# A helical minibinder for a DUF7344 domain-containing protein

## The starting interface

The starting design is an 89-residue minibinder that rests two helices against a DUF7344 domain-containing protein from Halobacteriales. All structures and effects described here are computed, and none has been confirmed by experiment.

Target sequence: MGTEHDPEVLEGESDFQDDAETESLRSTSIAIDDLFDVLAHPANRYALTFLLQADDSVYSHELVEYIVEQTEPPEGLSEAEYRGQINARLLHASLPKLSDIGLIEFDERRQRITETDETAVALPYLRMALLQQTTDE

Starting binder: HPLSREEKVKIRNLLLRKMRVLREEAFETYQQILELQRELAESGEPDPRKERRLRRFQRAYEAMLALFKRLVRAYERFMEEDDADDDDD

Predicted starting complex, target first:
Amino acid sequence: MGTEHDPEVLEGESDFQDDAETESLRSTSIAIDDLFDVLAHPANRYALTFLLQADDSVYSHELVEYIVEQTEPPEGLSEAEYRGQINARLLHASLPKLSDIGLIEFDERRQRITETDETAVALPYLRMALLQQTTDE
Amino acid sequence: HPLSREEKVKIRNLLLRKMRVLREEAFETYQQILELQRELAESGEPDPRKERRLRRFQRAYEAMLALFKRLVRAYERFMEEDDADDDDD
Repeated sequence: MGTEHDPEVLEGESDFQDDAETESLRSTSIAIDDLFDVLAHPANRYALTFLLQADDSVYSHELVEYIVEQTEPPEGLSEAEYRGQINARLLHASLPKLSDIGLIEFDERRQRITETDETAVALPYLRMALLQQTTDE
Repeated sequence: HPLSREEKVKIRNLLLRKMRVLREEAFETYQQILELQRELAESGEPDPRKERRLRRFQRAYEAMLALFKRLVRAYERFMEEDDADDDDD
């Protein structure tokens, strides 16, 4: 029980306060800041969108092809080079992070991505992100 | 950091649009839940794929309600700050 008051409570962790207002009806195990952090990156949004459309787990190479289909290679990159960059980003950054916060399960040995009970939590946030983009133009 | 009147109206309208869209999608999701529940009851056989899809929609619906509540609170805070900034009568 060794808690001490900070002399100046500068907080502003509004996520925490927003959730406490209606009493503890936290139905999700994912911290809201972690969710916003992953959704800030397009590759993560594509991964979650693709997985939520599927009826079953997906292979990482299927996700790579989906992202290639949804985007255009930067100037100066061949399609093969671009596909390699997407694959590396997914394997070393996106999929590990999404797995760490509980939005997916990633079987690195089999290269399979499976939704969890929490994956669907991202769905309304993905929708709001899309709405924000179309409104800003 | 005062916002112009035009910026305040734009932010207010965006929040209202987000709440409207989310309410509509929550309603659609709720209808999908009812449809899947009806289909599972009529089938009489276990259907793991439909059961997973139902759980996905139920979890999404819970998240939609939670996000809607956060948007309402954001709107209320924005309108409280807007009143404080505007006025000095």

Binder helix 1 lays L14, R17, K18 and V21 along the target helix spanning R127 to T135, while binder E25 forms a salt bridge with target R127. In helix 2, A63, M64 and L67 gather around target P124, and R56 and R59 pair with target E115 and E118, respectively. Each step applies several swaps to the reference, the best design so far, so every swap named is a binder position.

## The periphery and the charged end of helix 2

The first step, R23K/F27Q/V72K, changes three residues with no steady target contact. Predicted affinity rises, and this variant becomes the reference. The pose shifts, K23 grazes target E11, and binder R52 gains a hydrogen bond to the backbone of target D55. Replacing two hydrophobic residues with polar ones may help indirectly, but the contacts single out no swap.

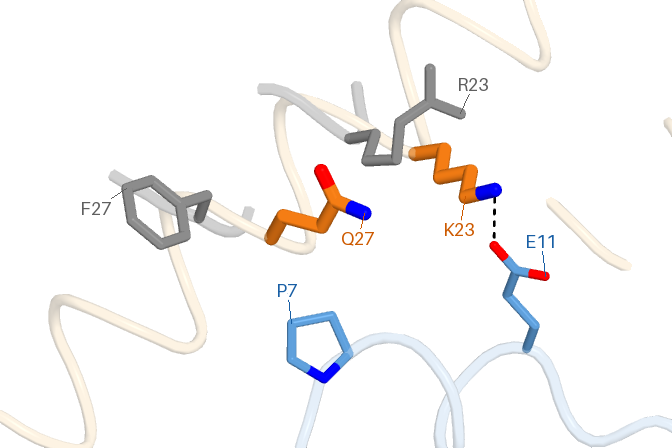
R23K and F27Q near target P7 and E11, with old side chains gray, new ones orange and target residues blue. Here and below, any dashes link polar atoms that lie close in one sampled model; some don't hold up in repeat predictions, and the text doesn't count them.

In K10S/R53K/R59L, K10 has no steady partner, R53 pairs with target D55, and R59 both pairs with target E118 and packs against A120 and V121. The result is a large predicted loss, with no reliable pose. Leucine keeps some of arginine's hydrocarbon but none of its charge, a plausible cause.

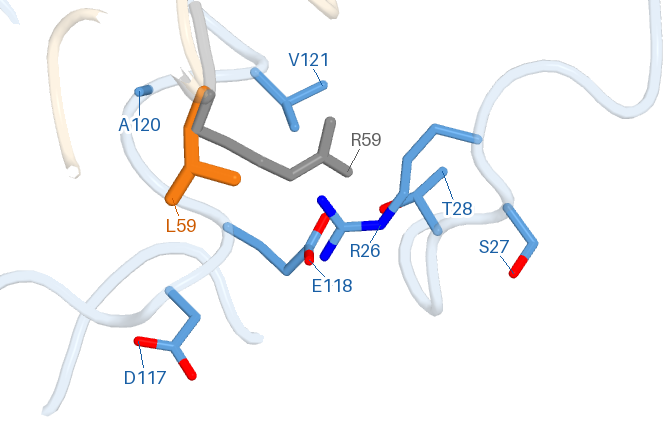
R59L overlaid on the earlier pose, beside target E118, A120 and V121.

A63S/L65R/F68L alters an alanine seated on target V121 and P124, a leucine brushing target L10, and a phenylalanine without steady contact. The variant is inferior by the score. S63 keeps its packing and adds a hydrogen bond to the V121 backbone, but R65 and L68 find no partner, and the shifted pose loses binder R52's bond to D55. The added bond evidently does not offset the other changes.

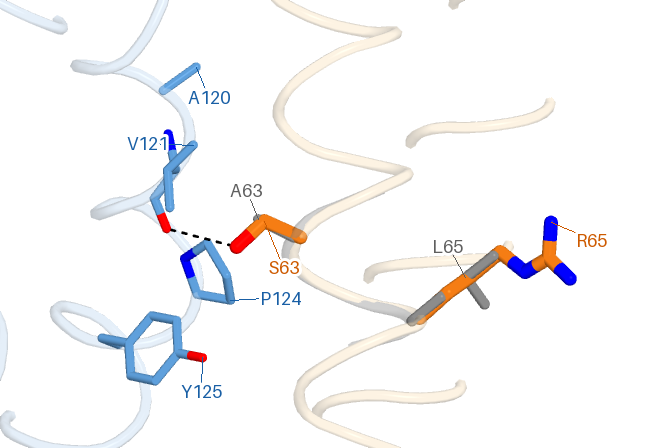
A63S and L65R with target V121, P124 and Y125, the old binder overlaid on the new pose.

R56Y/R59T replaces R59 along with R56, which pairs with target E115, packs against L52 and hydrogen-bonds to the backbone of L52 and A54. Predicted affinity falls steeply, and the model cannot place the binder with confidence. Neither new residue is charged, so the likely cost is both salt bridges.

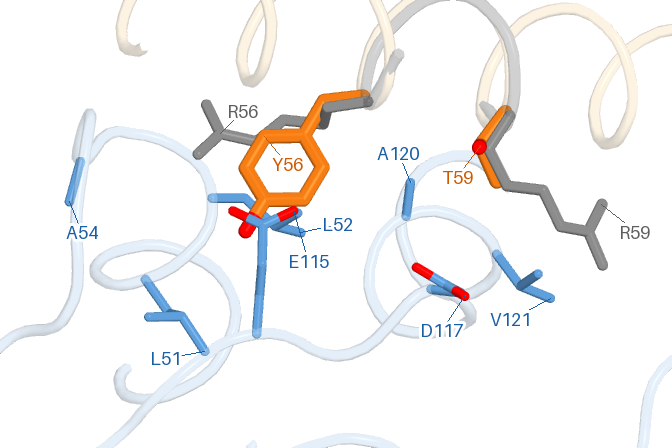
R56Y and R59T overlaid on the earlier pose, near target L52, E115 and V121.

## The middle of the two helices

Of the residues in K10V/V21I/E76D, only V21 has steady contacts, with target R127, M128 and L131. This set is computed to be unfavorable. I21 retains only L131, and binder R17 and K18 leave that leucine as the pose shifts. The extra methylene may spoil a close fit between the helices.

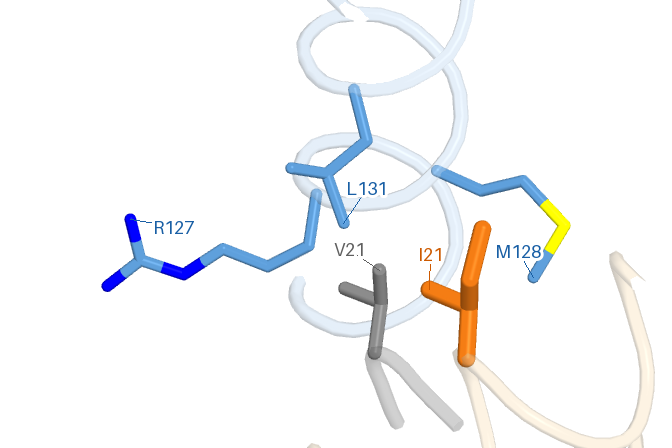
V21I beside target R127, M128 and L131.

Y30L/M64D/K69L changes M64, which lies against target P124, and two residues with no steady partner. Predicted affinity decreases sharply, and no dependable pose emerges. Aspartate is the natural suspect, since burying a charge against a proline ring costs hydration and returns little.

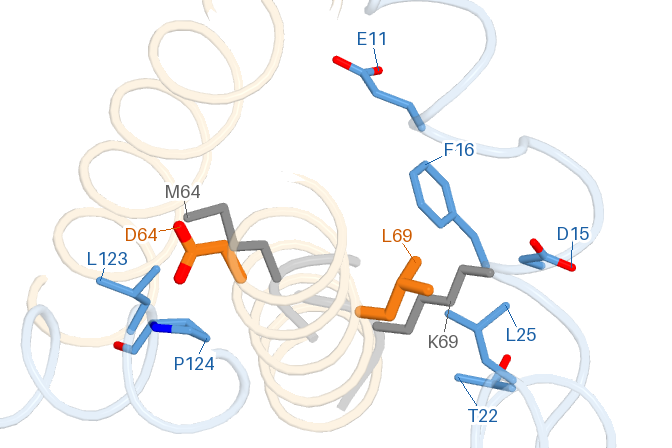
K69L and M64D overlaid on the earlier pose, with target F16, L25 and P124.

Y30R/R56K/R59G returns to the arginines paired with target E115 and E118, together with the unengaged Y30. A large predicted loss follows, again with the placement uncertain. Lysine preserves the charge at 56, though with fewer hydrogen-bond donors, whereas glycine removes the side chain at 59 and may weaken the helix.

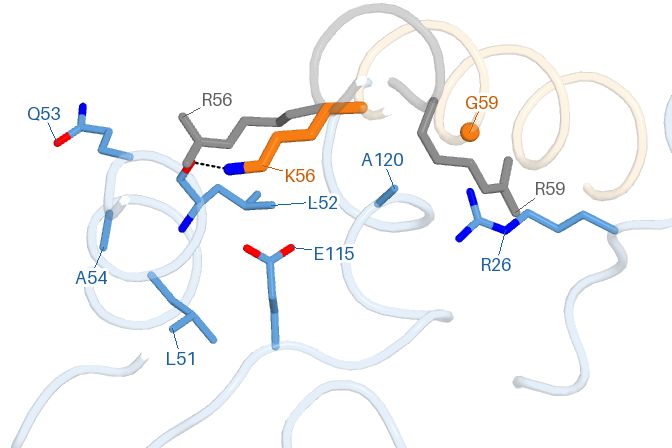
R56K and R59G near target L52, A54, E115 and A120.

In K10R/R49E/L67I, K10 is free, R49 rests against target D55, and L67 covers target P124 and Y125. The variant is far inferior by the score. It adopts a different pose, with R10 paired to target E23, I67 on target L52 and Q53, and E49 unengaged. Repulsion between E49 and D55, or a poor fit of the β-branched isoleucine, could disfavor the original arrangement.

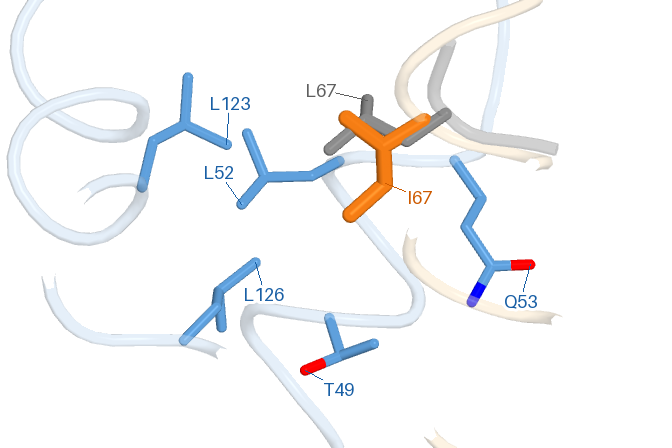
L67I with target T49, L52 and Q53, the old binder overlaid on the new pose.

M19L/E25D changes a methionine without steady contact and the glutamate that packs and pairs with target R127. Predicted affinity increases, and both swaps enter the reference. D25 keeps the salt bridge, L19 lightly touches target V9 and L10, and the shifted pose pairs binder R12 and K72 with target E4 and E13. These new pairs may account for the gain. Binder R17 and K18 leave target L131 here too, so that packing appears dispensable.

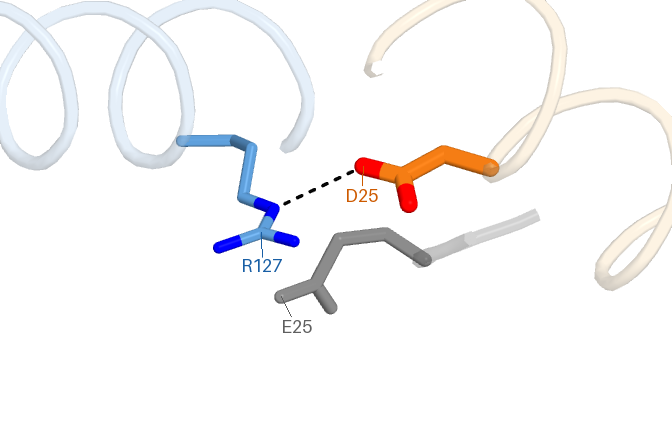
E25D beside target R127.

## Along the face of helix 2

R52K/R59G/E62G involves R52, bonded to the target D55 backbone, and E62, packed against target L25. It also replaces R59, which holds target E118, A120 and V121 despite the like charge of target R26 nearby. The set is computed to be strongly unfavorable. K52 loses its bond, the glycines make only glancing contact, and binder R53 parts from D55. Binder K18 regains target L131, and Y30 and Y61 reach target Q17, but this apparently cannot replace the lost salt bridges.

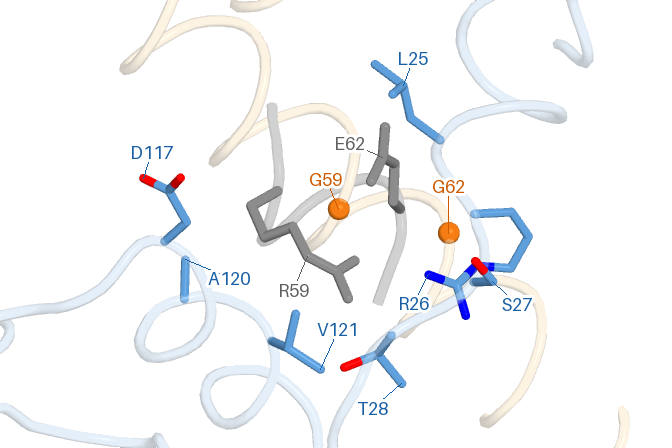
R59G and E62G among target L25, R26, A120 and V121.

R59G/L65I combines the same glycine with a swap at L65, which now packs against target F16 and L25. Predicted affinity falls a long way, leaving no trustworthy pose. The recurrence implicates the loss of R59, although isoleucine at 65 may contribute.

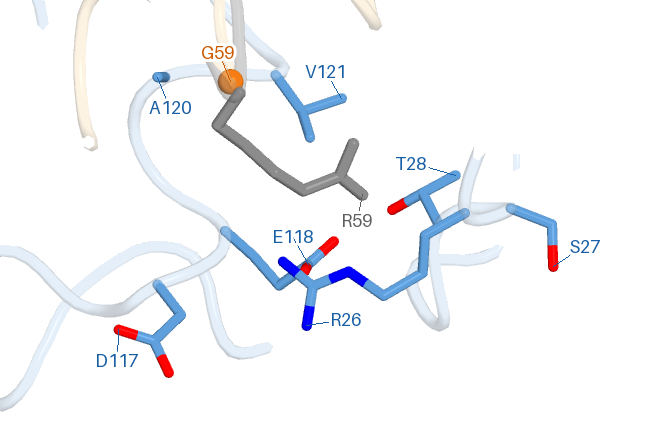
R59G overlaid on the earlier pose, near target R26, E118 and V121.

Before A60I/Y61F/E76Y, A60 sits on target L123, Y61 skims target F16, and E76 has no steady partner. The swaps bring a large predicted loss. All three new residues pack, I60 on target A120, F61 on F16 and Y76 on L10. However, binder R12 and R53 lose their salt bridges and V21 leaves target R127, which suggests that the added bulk displaces the binder.

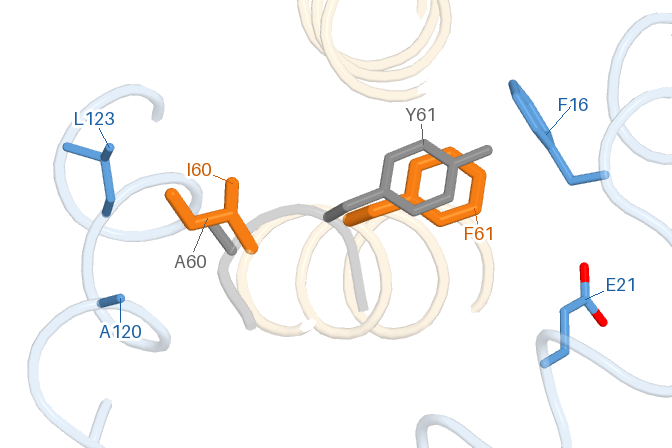
A60I and Y61F with target F16, A120 and L123.

A26G/M64I/L67I changes an alanine just touching target F16, along with M64 on target P124 and L67 on P124 and Y125. Predicted affinity decreases greatly, and the pose is unresolved. Both variants containing L67I thus fare poorly, hinting that branching near the backbone suits this site badly, though G26 could also loosen helix 1.

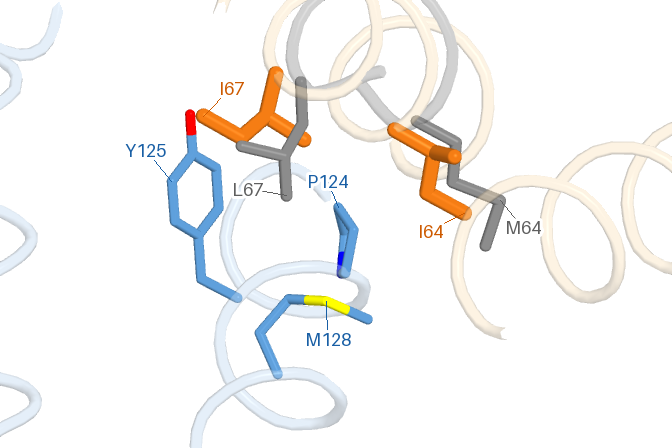
L67I and M64I overlaid on the earlier pose, beside target P124, Y125 and M128.

## The flanks of the interface

In E35R/F68Y/R70Y, E35 is unengaged, F68 grazes target V9, and R70 grazes target I32 and Y125. The variant is superior by the score and becomes the reference. Y70 packs against target I32 and F36 and hydrogen-bonds to D33, Y68 packs against target L10, and binder L67 now reaches F36. R35 makes no steady contact. Tyrosine's ring and hydroxyl suit a hydrophobic patch with an acidic rim, and probably outweigh the loss of the R12 and R53 salt bridges and of a K72 hydrogen bond.

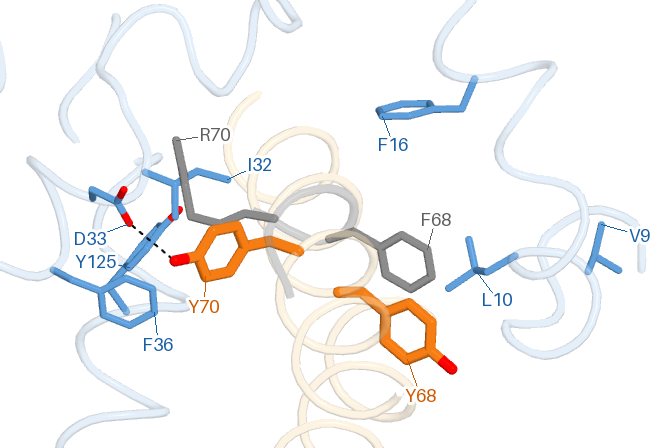
R70Y and F68Y with target L10, I32, D33 and F36.

Y30W/K72E replaces a tyrosine with no steady contact and a lysine that only brushes target E13. Predicted affinity is essentially unchanged, and the reference stays. Neither new residue engages the target, consistent with two peripheral positions, although binder L65 slips off target F16.

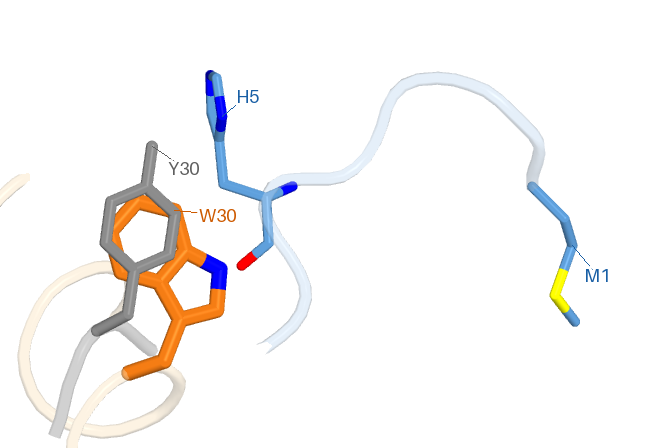
Y30W near target M1 and H5.

V21M/K23N/R59H alters V21 on target R127 and L131, the free K23, and R59 on target E118 and V121. The combination is computed to be highly unfavorable. M21 keeps only L131, N23 meets target F16, and binder K18 loses its hydrogen bond to target Q132. H59 packs against target D117 and bonds to its backbone. Being shorter and mostly neutral, histidine is probably a poor substitute in the E118 salt bridge.

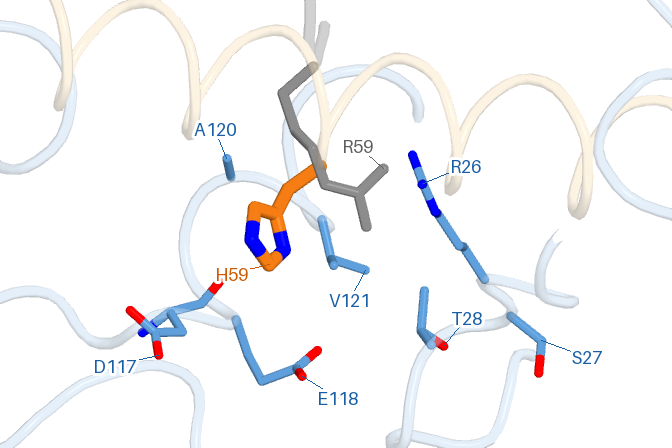
R59H near target D117, E118 and V121.

R17L/E62G/K69H changes three light contacts: R17 with target L131, T134 and T135, E62 with target R26, and K69 with target Q17. Predicted affinity holds about level, so the swaps are not kept. L17 packs against L131, G62 still grazes R26, H69 is free, and binder R59 gains a bond to the target S27 backbone. The tolerance of E62G here suggests that the earlier loss with R52K/R59G/E62G came mainly from its companions.

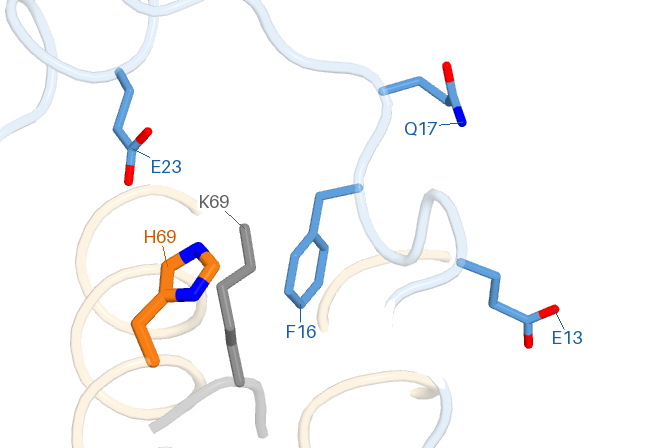
K69H near target E13, F16 and Q17.

## The assembled interface

The best design carries R23K/F27Q/V72K, M19L/E25D and E35R/F68Y/R70Y. It shows a large predicted gain over the start, and its interface is modelled with confidence.

Final binder: HPLSREEKVKIRNLLLRKLRVLKEDAQETYQQILRLQRELAESGEPDPRKERRLRRFQRAYEAMLALYKYLKRAYERFMEEDDADDDDD

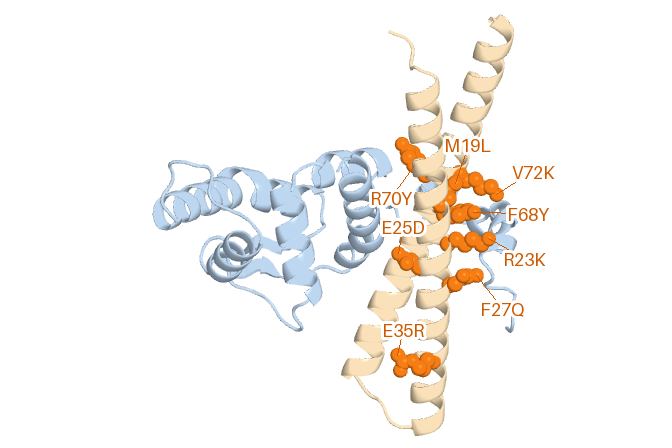
The final complex, with the target pale blue, the binder pale orange and side chains that differ from the start as orange spheres.

Because no swap is tested alone, the preferences of individual positions are inferences. The predictions favor arginines at binder positions 56 and 59, facing target E115 and E118, and an acidic residue at 25, facing target R127. They favor a hydrophobic center, with A63, M64 and L67 around target P124 and a compact valine at 21 against target R127 and L131. Binder L14, K18 and L22 continue the contact along that target helix. On the flanks, they favor tyrosine at 70 for target I32, D33 and F36, and tyrosine at 68 for target L10, with L65 on target F16.

The clearest change to avoid is replacing R59, since every variant that does so suffers a large predicted loss. The predictions also argue against aspartate or isoleucine at 64, isoleucine at 67, and added bulk at 21 or 60. New contacts seem to help most when they extend the interface and leave its central packing and the salt bridges to target E115, E118 and R127 intact.